Engineer: The target is sulfite reductase, subunit A, and the binder is a 94-residue minibinder. Every structure and every verdict on binding discussed here comes from computation, not from an experiment.
Target: MGFQLTADGFAKTIDALKEHYLIYAPVLKKGTGRFTDTDIVRYDFVNEASEIELERKSDYAFKEFLTPLSETLLFFTEDQVKAADIPDKPVLIFLRSCDLHAVRRQDDMYLNNGWTPDWFFKRRRDLVKFVLIGCKKSYQNCFCVSMGSNRSEDGYVFSVETDGDGFACDVPDTGFVPFFAAGQAADIKPSYVTKNDFEVRVPDQVPGAILKHALWDEYSSRCIGCGRCNYVCPTCTCYTMQDIFYHENGKVGERRRVAAACMVDGFTNVAGGGEYRKSQGERMRYRVLHKISDHKKRFGENMCIGCGRCDDACPEYISYSNILNKVTDAVENLGKEVQ
Starting binder: GFEEILKDFDPFSKEFYEKLVKEFLKEFGDGLSKVRLIFPVENPSEEIIDFLNQNTAKTGLLELDDKKFNLIITDFFYEDGEYFVELDIIKLAN

In silico complex, binder last:
């Protein structure tokens, strides 16, 4: 069921929703850019409709509520261990179609990987419902069409996009229809991107010879190991555990889960205390193949959803989309040599 | 004991973790809220190695006898020709 809303009408919708939900949405953060006093779009909890940024791609992904960069999991006392509290109010997360596809990849890794769901992720995930932000244009570095993430047919309670001075909403979840009392009934469908500025190709399978291919060598000199590409990515899901003790006796403290970045030194320190991947070329190989080979082998789909945030964020202008095309070219050239 | 259960390490099996919690309760009862197990894993499969390397800490909740346990694989490493796993069993307060 679709609705047209004025700006005042949408504000009434948000006012009604916030009585039942925390609202987590893209917010324009003026003067908080990475290297200058430029603006960024980042997720935050909002109290008013006017705070919600619907027309710009967010610089950081939606994931920080579900997988905080640093999350206290447990408190230790001298004789007990208690789980840290989380919000008990449900959360509405406003996100675009490509990010809604990224939710499935997070669910693969946290809910469908191992003997049971990851309990700390699940208790947050169970609080969440999604609002789809319509995409009226392709943004810089997007390749969502190539990755098949540009459309979502379900998985959201309503959609929203700007429409002139007002808003257009599609409300497939009938339980959400009462929140749109200020809306005028209309035939609304979410806007989806059908073309990006460039095309990305991903191979069906990656042969073992690619592991030793020279294409990775350039990243050892180009990449500075800052991890920005990991932190902006909606499908980077790895973390480390840190125990922090408040006293010298080592009995009172907390356990934190902290986001891990495969492009940063120390991520793959296993076996013998040494680092498994010693160069930025090797780290880039892992980052790429983890998302377009390893995840596909285990779950049947690419982990990359084509949002382009990593390309937007790299201070050295390393393009993940170009790396994917280089890998595909290398795979095709190996096929020609075998023939 | 723990040694017998750990010989059949299977990070994908709920039964493996249930055995660990039962042994924890048998050995420690109410006297301990956590234990850290460090043990060798003989010839782990490629699937197990990939799992442990993709995510070095997995956390699950197990309820047994109205008690809650958090089970966490906190480390995976290779030393002196063997693979080792570090696993915490944590009894949560009500």
The first round makes one replacement, K91R, on the binder's strand 4. What does it do?

Analyst: Predicted binding is essentially unchanged, so the starting design remains the parent. K91 only grazes the target's V81, and R91 does the same. Both side chains are long and positively charged, which probably explains why so little changes.

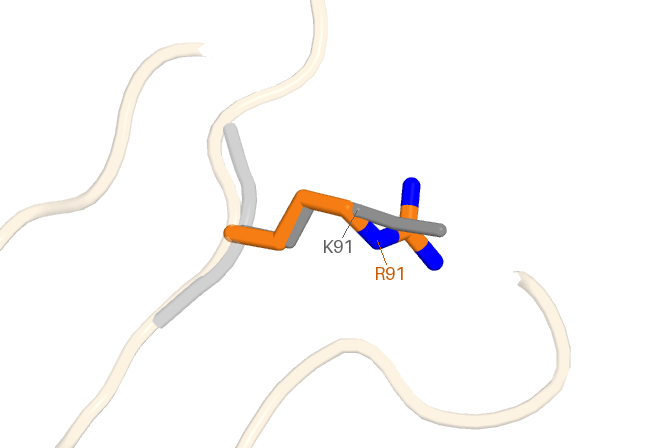
Close-up of K91R, with the old side chain in gray and the new one in orange; no target residue, which would be blue, is close enough to be drawn. Only one of the repeated predictions is pictured each time, with dashes for its possible hydrogen bonds; the text goes by what most predictions agree on, which may be fewer bonds.

Engineer: Next come two replacements together: S13Y, in a loop, and F51Y, on helix 3. How does the pair fare?

Analyst: It is a poorer predicted binder, and the parent stays. Y13 makes only the same slight contact with the target's W115 that S13 made, while Y51 still rests against G114, as F51 did. Elsewhere, the binder's I72 loses R255 and A93 loses Q80. Those losses fit the result, but the round can't say which tyrosine is responsible.

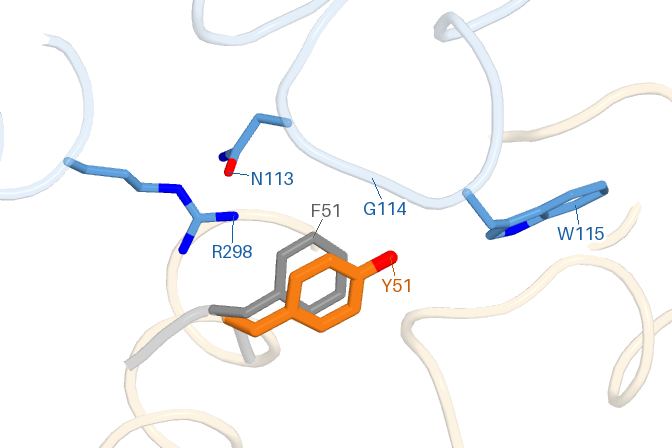
Close-up of F51Y, with target residues N113, G114, W115 and R298.

Engineer: What about A57S alone, in the loop after helix 3?

Analyst: That one is a tie, so it isn't carried forward. A57 sits against the target's Y239 and M241. S57 keeps both, adds T240, and gains a side-chain hydrogen bond to the backbone of M241 as well as a backbone hydrogen bond to R257. The extra polar contacts bring no predicted gain; perhaps the small alanine already suits this spot.

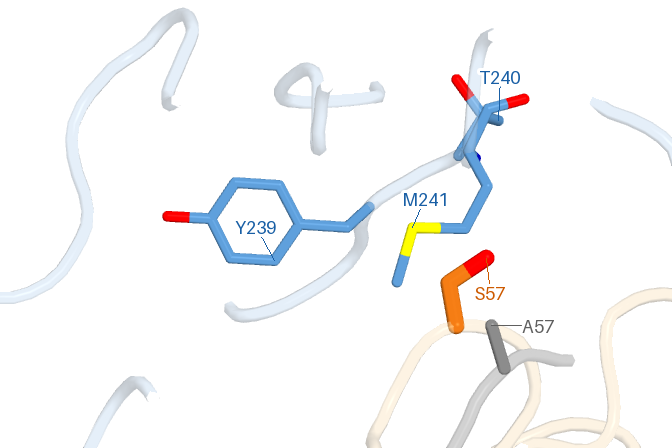
Close-up of A57S, with target residues Y239, T240 and M241.

Engineer: The next round pairs S13L with L92F, the second in the loop near the binder's C-terminus. Does more hydrophobic bulk help?

Analyst: Binding is predicted to diminish sharply, and the parent is kept. In the parent, S13 lightly touches W115, and L92 lightly touches L74 and V81. With both replacements, the model no longer places the binder reliably, so there are no new contacts to interpret. Added bulk may be poorly tolerated at one or both positions, but the two aren't separated.

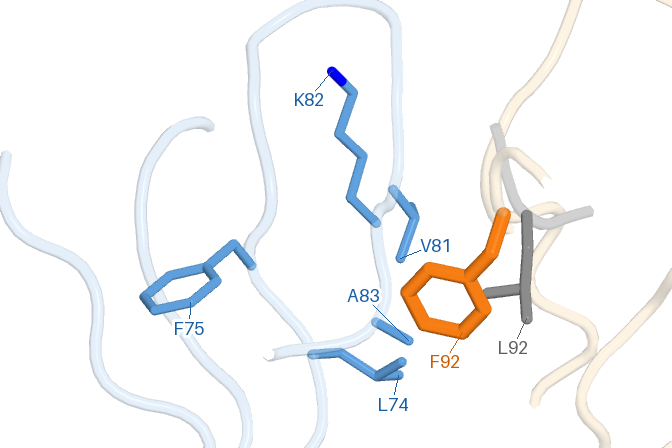
Close-up of L92F, laid onto the earlier design's pose, with target residues L74, F75, V81, K82 and A83.

Engineer: K34R is a single replacement on strand 1. Is arginine any better there?

Analyst: No real change is predicted, and K34 stays in the parent. K34 just reaches the target's F76, whereas R34 settles against F76 and F245 and hydrogen-bonds through its side chain to the backbone of G250. Meanwhile, the binder's I72 loses its contact with R255. The gain and the loss may offset each other.

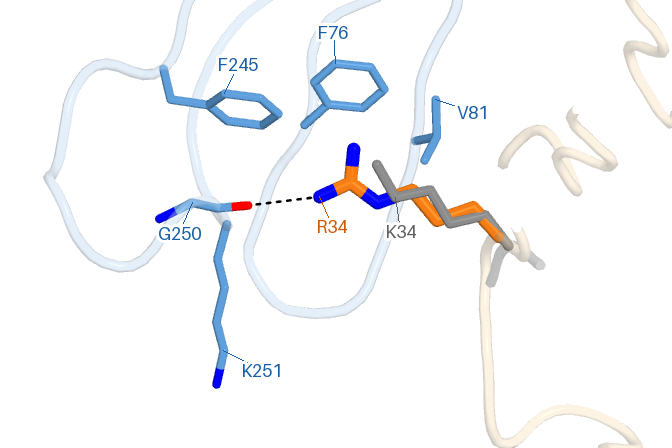
Close-up of K34R, with target residues F76, V81, F245, G250 and K251.

Engineer: Now E79I, on strand 3. What happens when that charge becomes a hydrophobic side chain?

Analyst: The predicted loss is large, and E79 is retained. E79 has no steady contact with the target, and I79 gains only a light touch on A271. So the interface doesn't explain the drop. An exposed hydrophobic side chain replacing a charged one could disturb the binder itself, though that is only an inference.

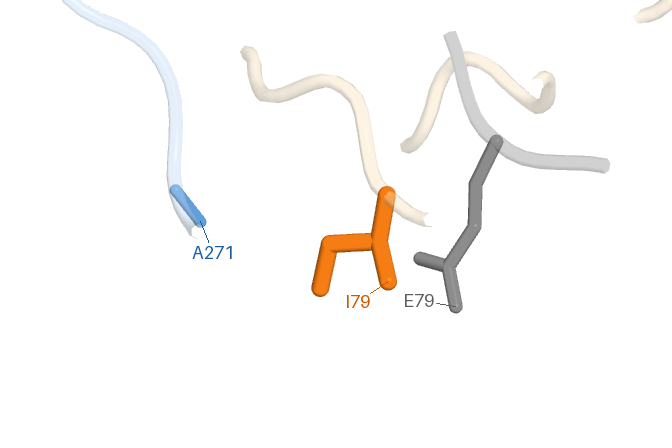
Close-up of E79I, with target residue A271.

Engineer: Three replacements come next: K58W in the loop after helix 3, N70D on strand 3 and D88S on strand 4. How does the trio do?

Analyst: It is a far poorer predicted binder, so none of the three is kept. W58 gains the target's W115, and D70 holds on to F120 as N70 did. S88, however, gives up the salt bridge between D88 and R255, since serine carries no charge. The binder's F51, L71 and I72 also lose contacts, while E46 gains a salt bridge with K297. Losing the D88 bridge is a plausible contributor, not a proven cause.

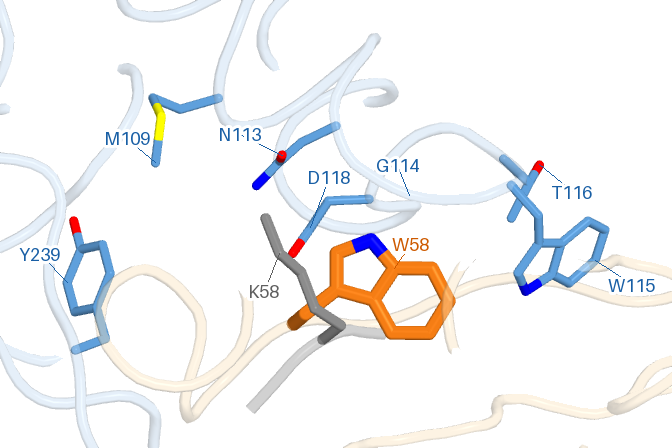
Close-up of K58W, with target residues M109, N113, G114, W115, T116, D118 and Y239.

Engineer: L61I on strand 2 is combined with L92Y in the C-terminal loop. Is that swap gentle enough?

Analyst: Apparently not: predicted binding is much weaker, and both leucines remain. I61 still packs against the target's W119, and Y92 adds only a faint touch on F120. The neighboring A93 loses its backbone pairing with V81 and its contact with Q80. Tyrosine's larger size may disturb that edge, though L61I can't be cleared.

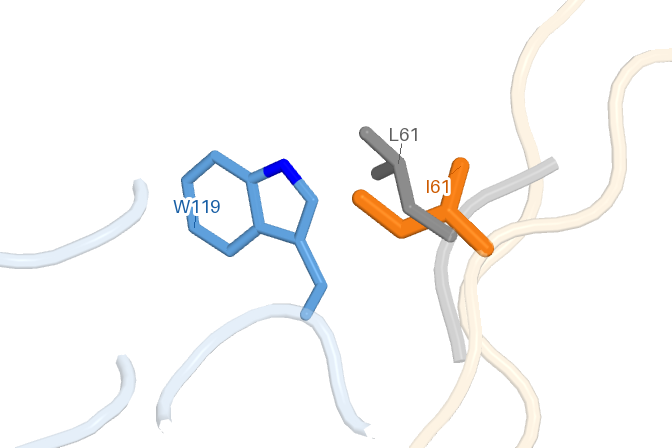
Close-up of L61I, with target residue W119.

Engineer: The next three are F12M, near the N-terminus, K58M and D88I. What is predicted?

Analyst: Another large loss, and the parent is unchanged. Here too the model finds no dependable placement for the binder, so the new side chains can't be read. In the parent, F12 lightly touches G114, W115 and R298, K58 grazes M109, and D88 bridges R255. Isoleucine can't make a salt bridge, which may be part of the trouble.

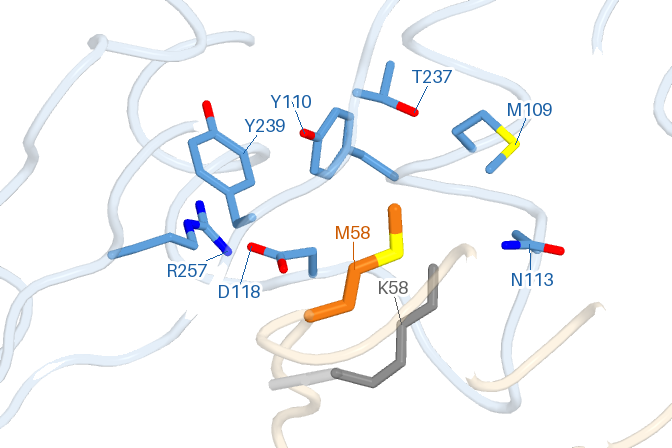
Close-up of K58M, with target residues M109, Y110, N113, D118, T237, Y239 and R257.

Engineer: E47K reverses a charge on helix 3. Does that matter?

Analyst: Hardly: the prediction stays level, and E47 stays put. E47 only skims the target's R298, and K47 has no steady contact at all, as might be expected when two positive charges meet. The original contact was probably too slight for its loss to count.

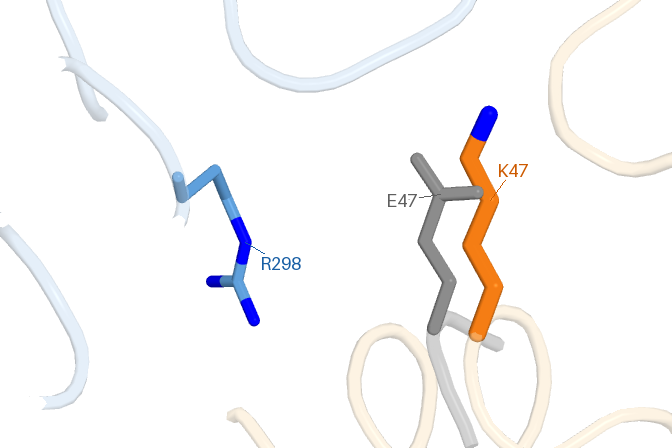
Close-up of E47K, with target residue R298.

Engineer: Y17A on helix 2, S33G in a loop and A57L are made together. What do they do?

Analyst: They are predicted to diminish binding, so the parent carries on. A17 still meets the target's W115, but K14 and L62 lose that same tryptophan, and A93 loses K82. L57 covers Y239, T240 and M241 and adds a backbone hydrogen bond to Y239. The smaller side chain at 17 may leave W115 less well covered, but no single replacement can be blamed.

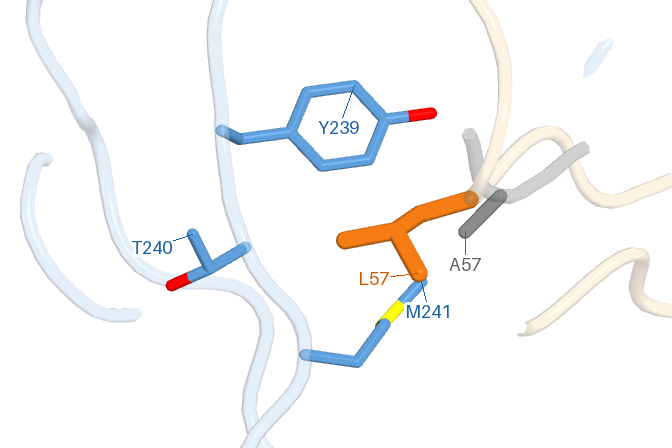
Close-up of A57L, with target residues Y239, T240 and M241.

Engineer: F51Y returns, this time with D75E on strand 3 in place of S13Y. Is the result any different?

Analyst: Yes, this is a better predicted binder, and it becomes the new parent with both replacements. Y51 rests on G114 just as F51 did, and neither D75 nor E75 steadily touches the target. I72 even loses R255, so the contacts don't account for the gain. F51Y is at least compatible with a gain, which leaves S13Y under some suspicion for the earlier loss.

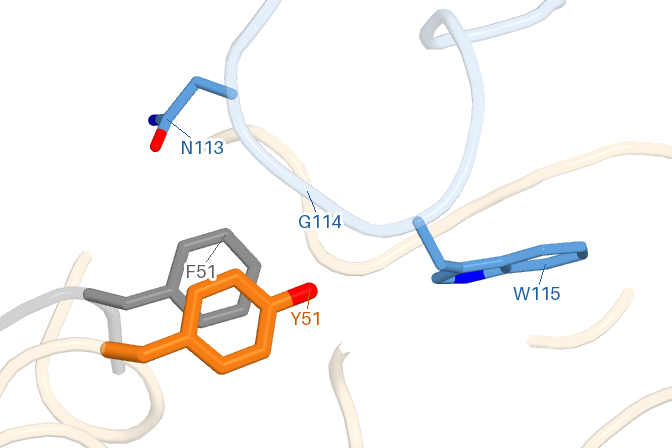
Close-up of F51Y, with target residues N113, G114 and W115.

Engineer: On that new parent, G60H and L61F on strand 2 are joined by Y83P on strand 4. What follows?

Analyst: Predicted binding falls a long way, and the parent holds. H60 now packs against W115, and F61 keeps W119. P83, though, loses the contacts Y83 made with the target's A271 and G272, and the binder's N53, F76 and L71 lose theirs with V270, A271 and W115. Proline fits poorly within strands, so Y83P is a reasonable suspect, though not an isolated one.

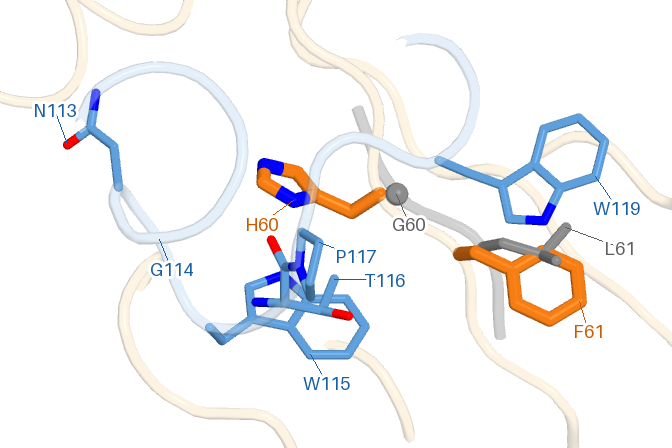
Close-up of G60H and L61F, with target residues N113, G114, W115, T116, P117 and W119.

Engineer: Two tyrosines next: Q54Y on helix 3 and L61Y on strand 2. Do they add anything?

Analyst: Plenty of contacts, but no predicted improvement, so neither is adopted. Q54 only brushes M109, N113 and R298. Y54 packs on M109, H290 and R298 and hydrogen-bonds to H290 and the backbone of H295. Y61 stays against W119. More contacts evidently needn't mean stronger predicted binding, and a cost at one site could be hiding a benefit at the other.

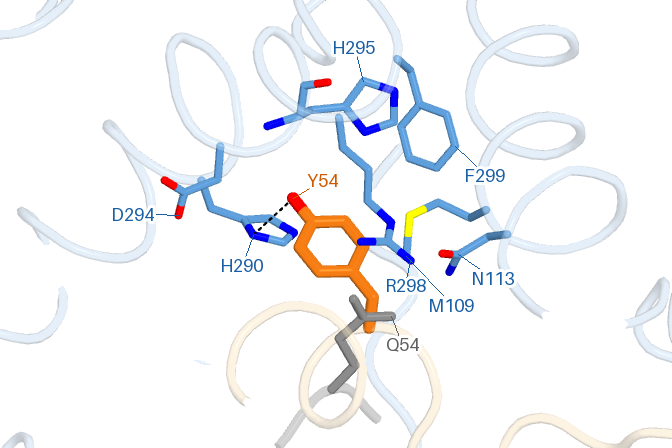
Close-up of Q54Y, with target residues M109, N113, H290, D294, H295, R298 and F299.

Engineer: F12E near the N-terminus, K34I on strand 1 and T59V in the loop before strand 2 go in together. How do they do?

Analyst: Predicted binding is stronger, and all three enter the parent. F12 only grazed W115; E12 forms a salt bridge with the target's R298, a natural match of opposite charges. I34 has no steady contact. V59 stays on F120, keeps its backbone pairing with W119 and adds a backbone hydrogen bond to D118. The new salt bridge may help, but the credit can't be divided.

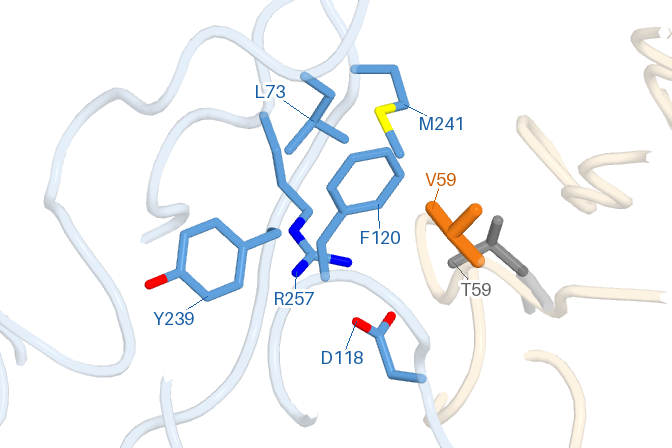
Close-up of T59V, with target residues L73, D118, F120, Y239, M241 and R257.

Engineer: N70F, on strand 3, is tried alone on that parent. Does an aromatic side chain suit the spot?

Analyst: It does: this is a better predicted binder, and N70F is carried forward. N70 packs on W119 alone, whereas F70 reaches L74, A83, W119 and F120. Phenylalanine is larger and less polar than asparagine, which likely suits this hydrophobic patch. As the only replacement, it earns the credit itself.

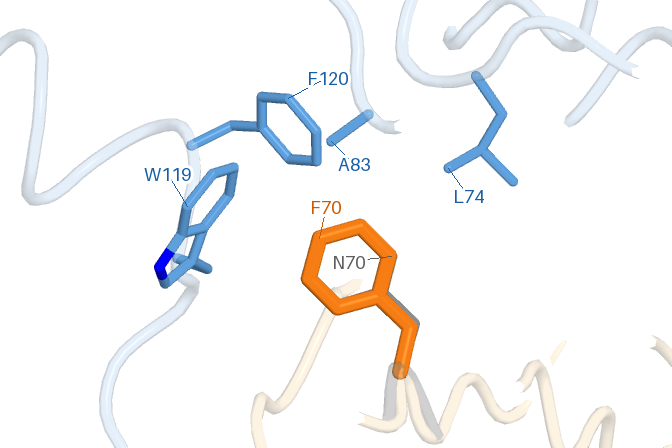
Close-up of N70F, with target residues L74, A83, W119 and F120.

Engineer: So which design finishes best?

Analyst: This last one, predicted to be a far better binder than the start. It carries F12E, K34I, F51Y, T59V, N70F and D75E.
Final binder: GFEEILKDFDPESKEFYEKLVKEFLKEFGDGLSIVRLIFPVENPSEEIIDYLNQNTAKVGLLELDDKKFFLIITEFFYEDGEYFVELDIIKLAN

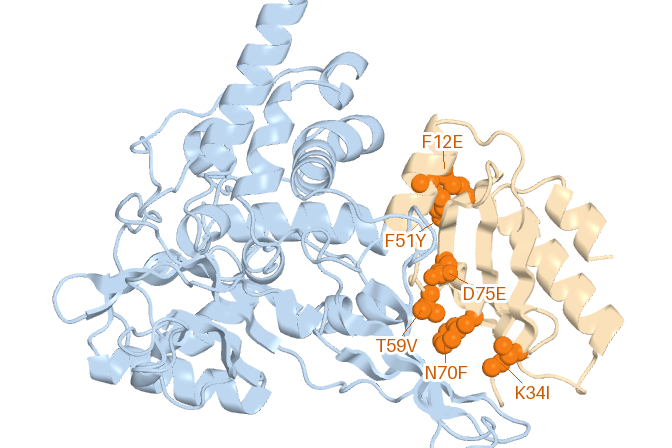
The whole final complex, with the target pale blue, the binder pale orange and the side chains that differ from the start shown as orange spheres.

Engineer: What does this target want from a binder?

Analyst: The predictions favor a hydrophobic core built around the target's two tryptophans. Y17, L62 and L71 cover W115, while L61 covers W119. Position 70 wants a large aromatic, the clearest lesson because N70F was tested alone. At position 61, leucine is the safe choice: isoleucine and phenylalanine appeared only in losing combinations, and tyrosine in a level one.

Charge matters around that core. An acid at 88 pairs with R255, and both rounds that removed it lost heavily, though always alongside other replacements. An acid at 12 can pair with R298. Position 51 accepts tyrosine, and 59 accepts valine, each within a winning combination.

Some places call for restraint. Keep 57 small: serine changes nothing, and leucine appeared only in a losing trio. Be wary of bulk at 13 and of aromatics at 92, which did poorly in every combination tried. Avoid a hydrophobic side chain at 79, where isoleucine alone brought a large predicted loss. Positions 47 and 91 tolerate the single changes tried, so they offer little to gain.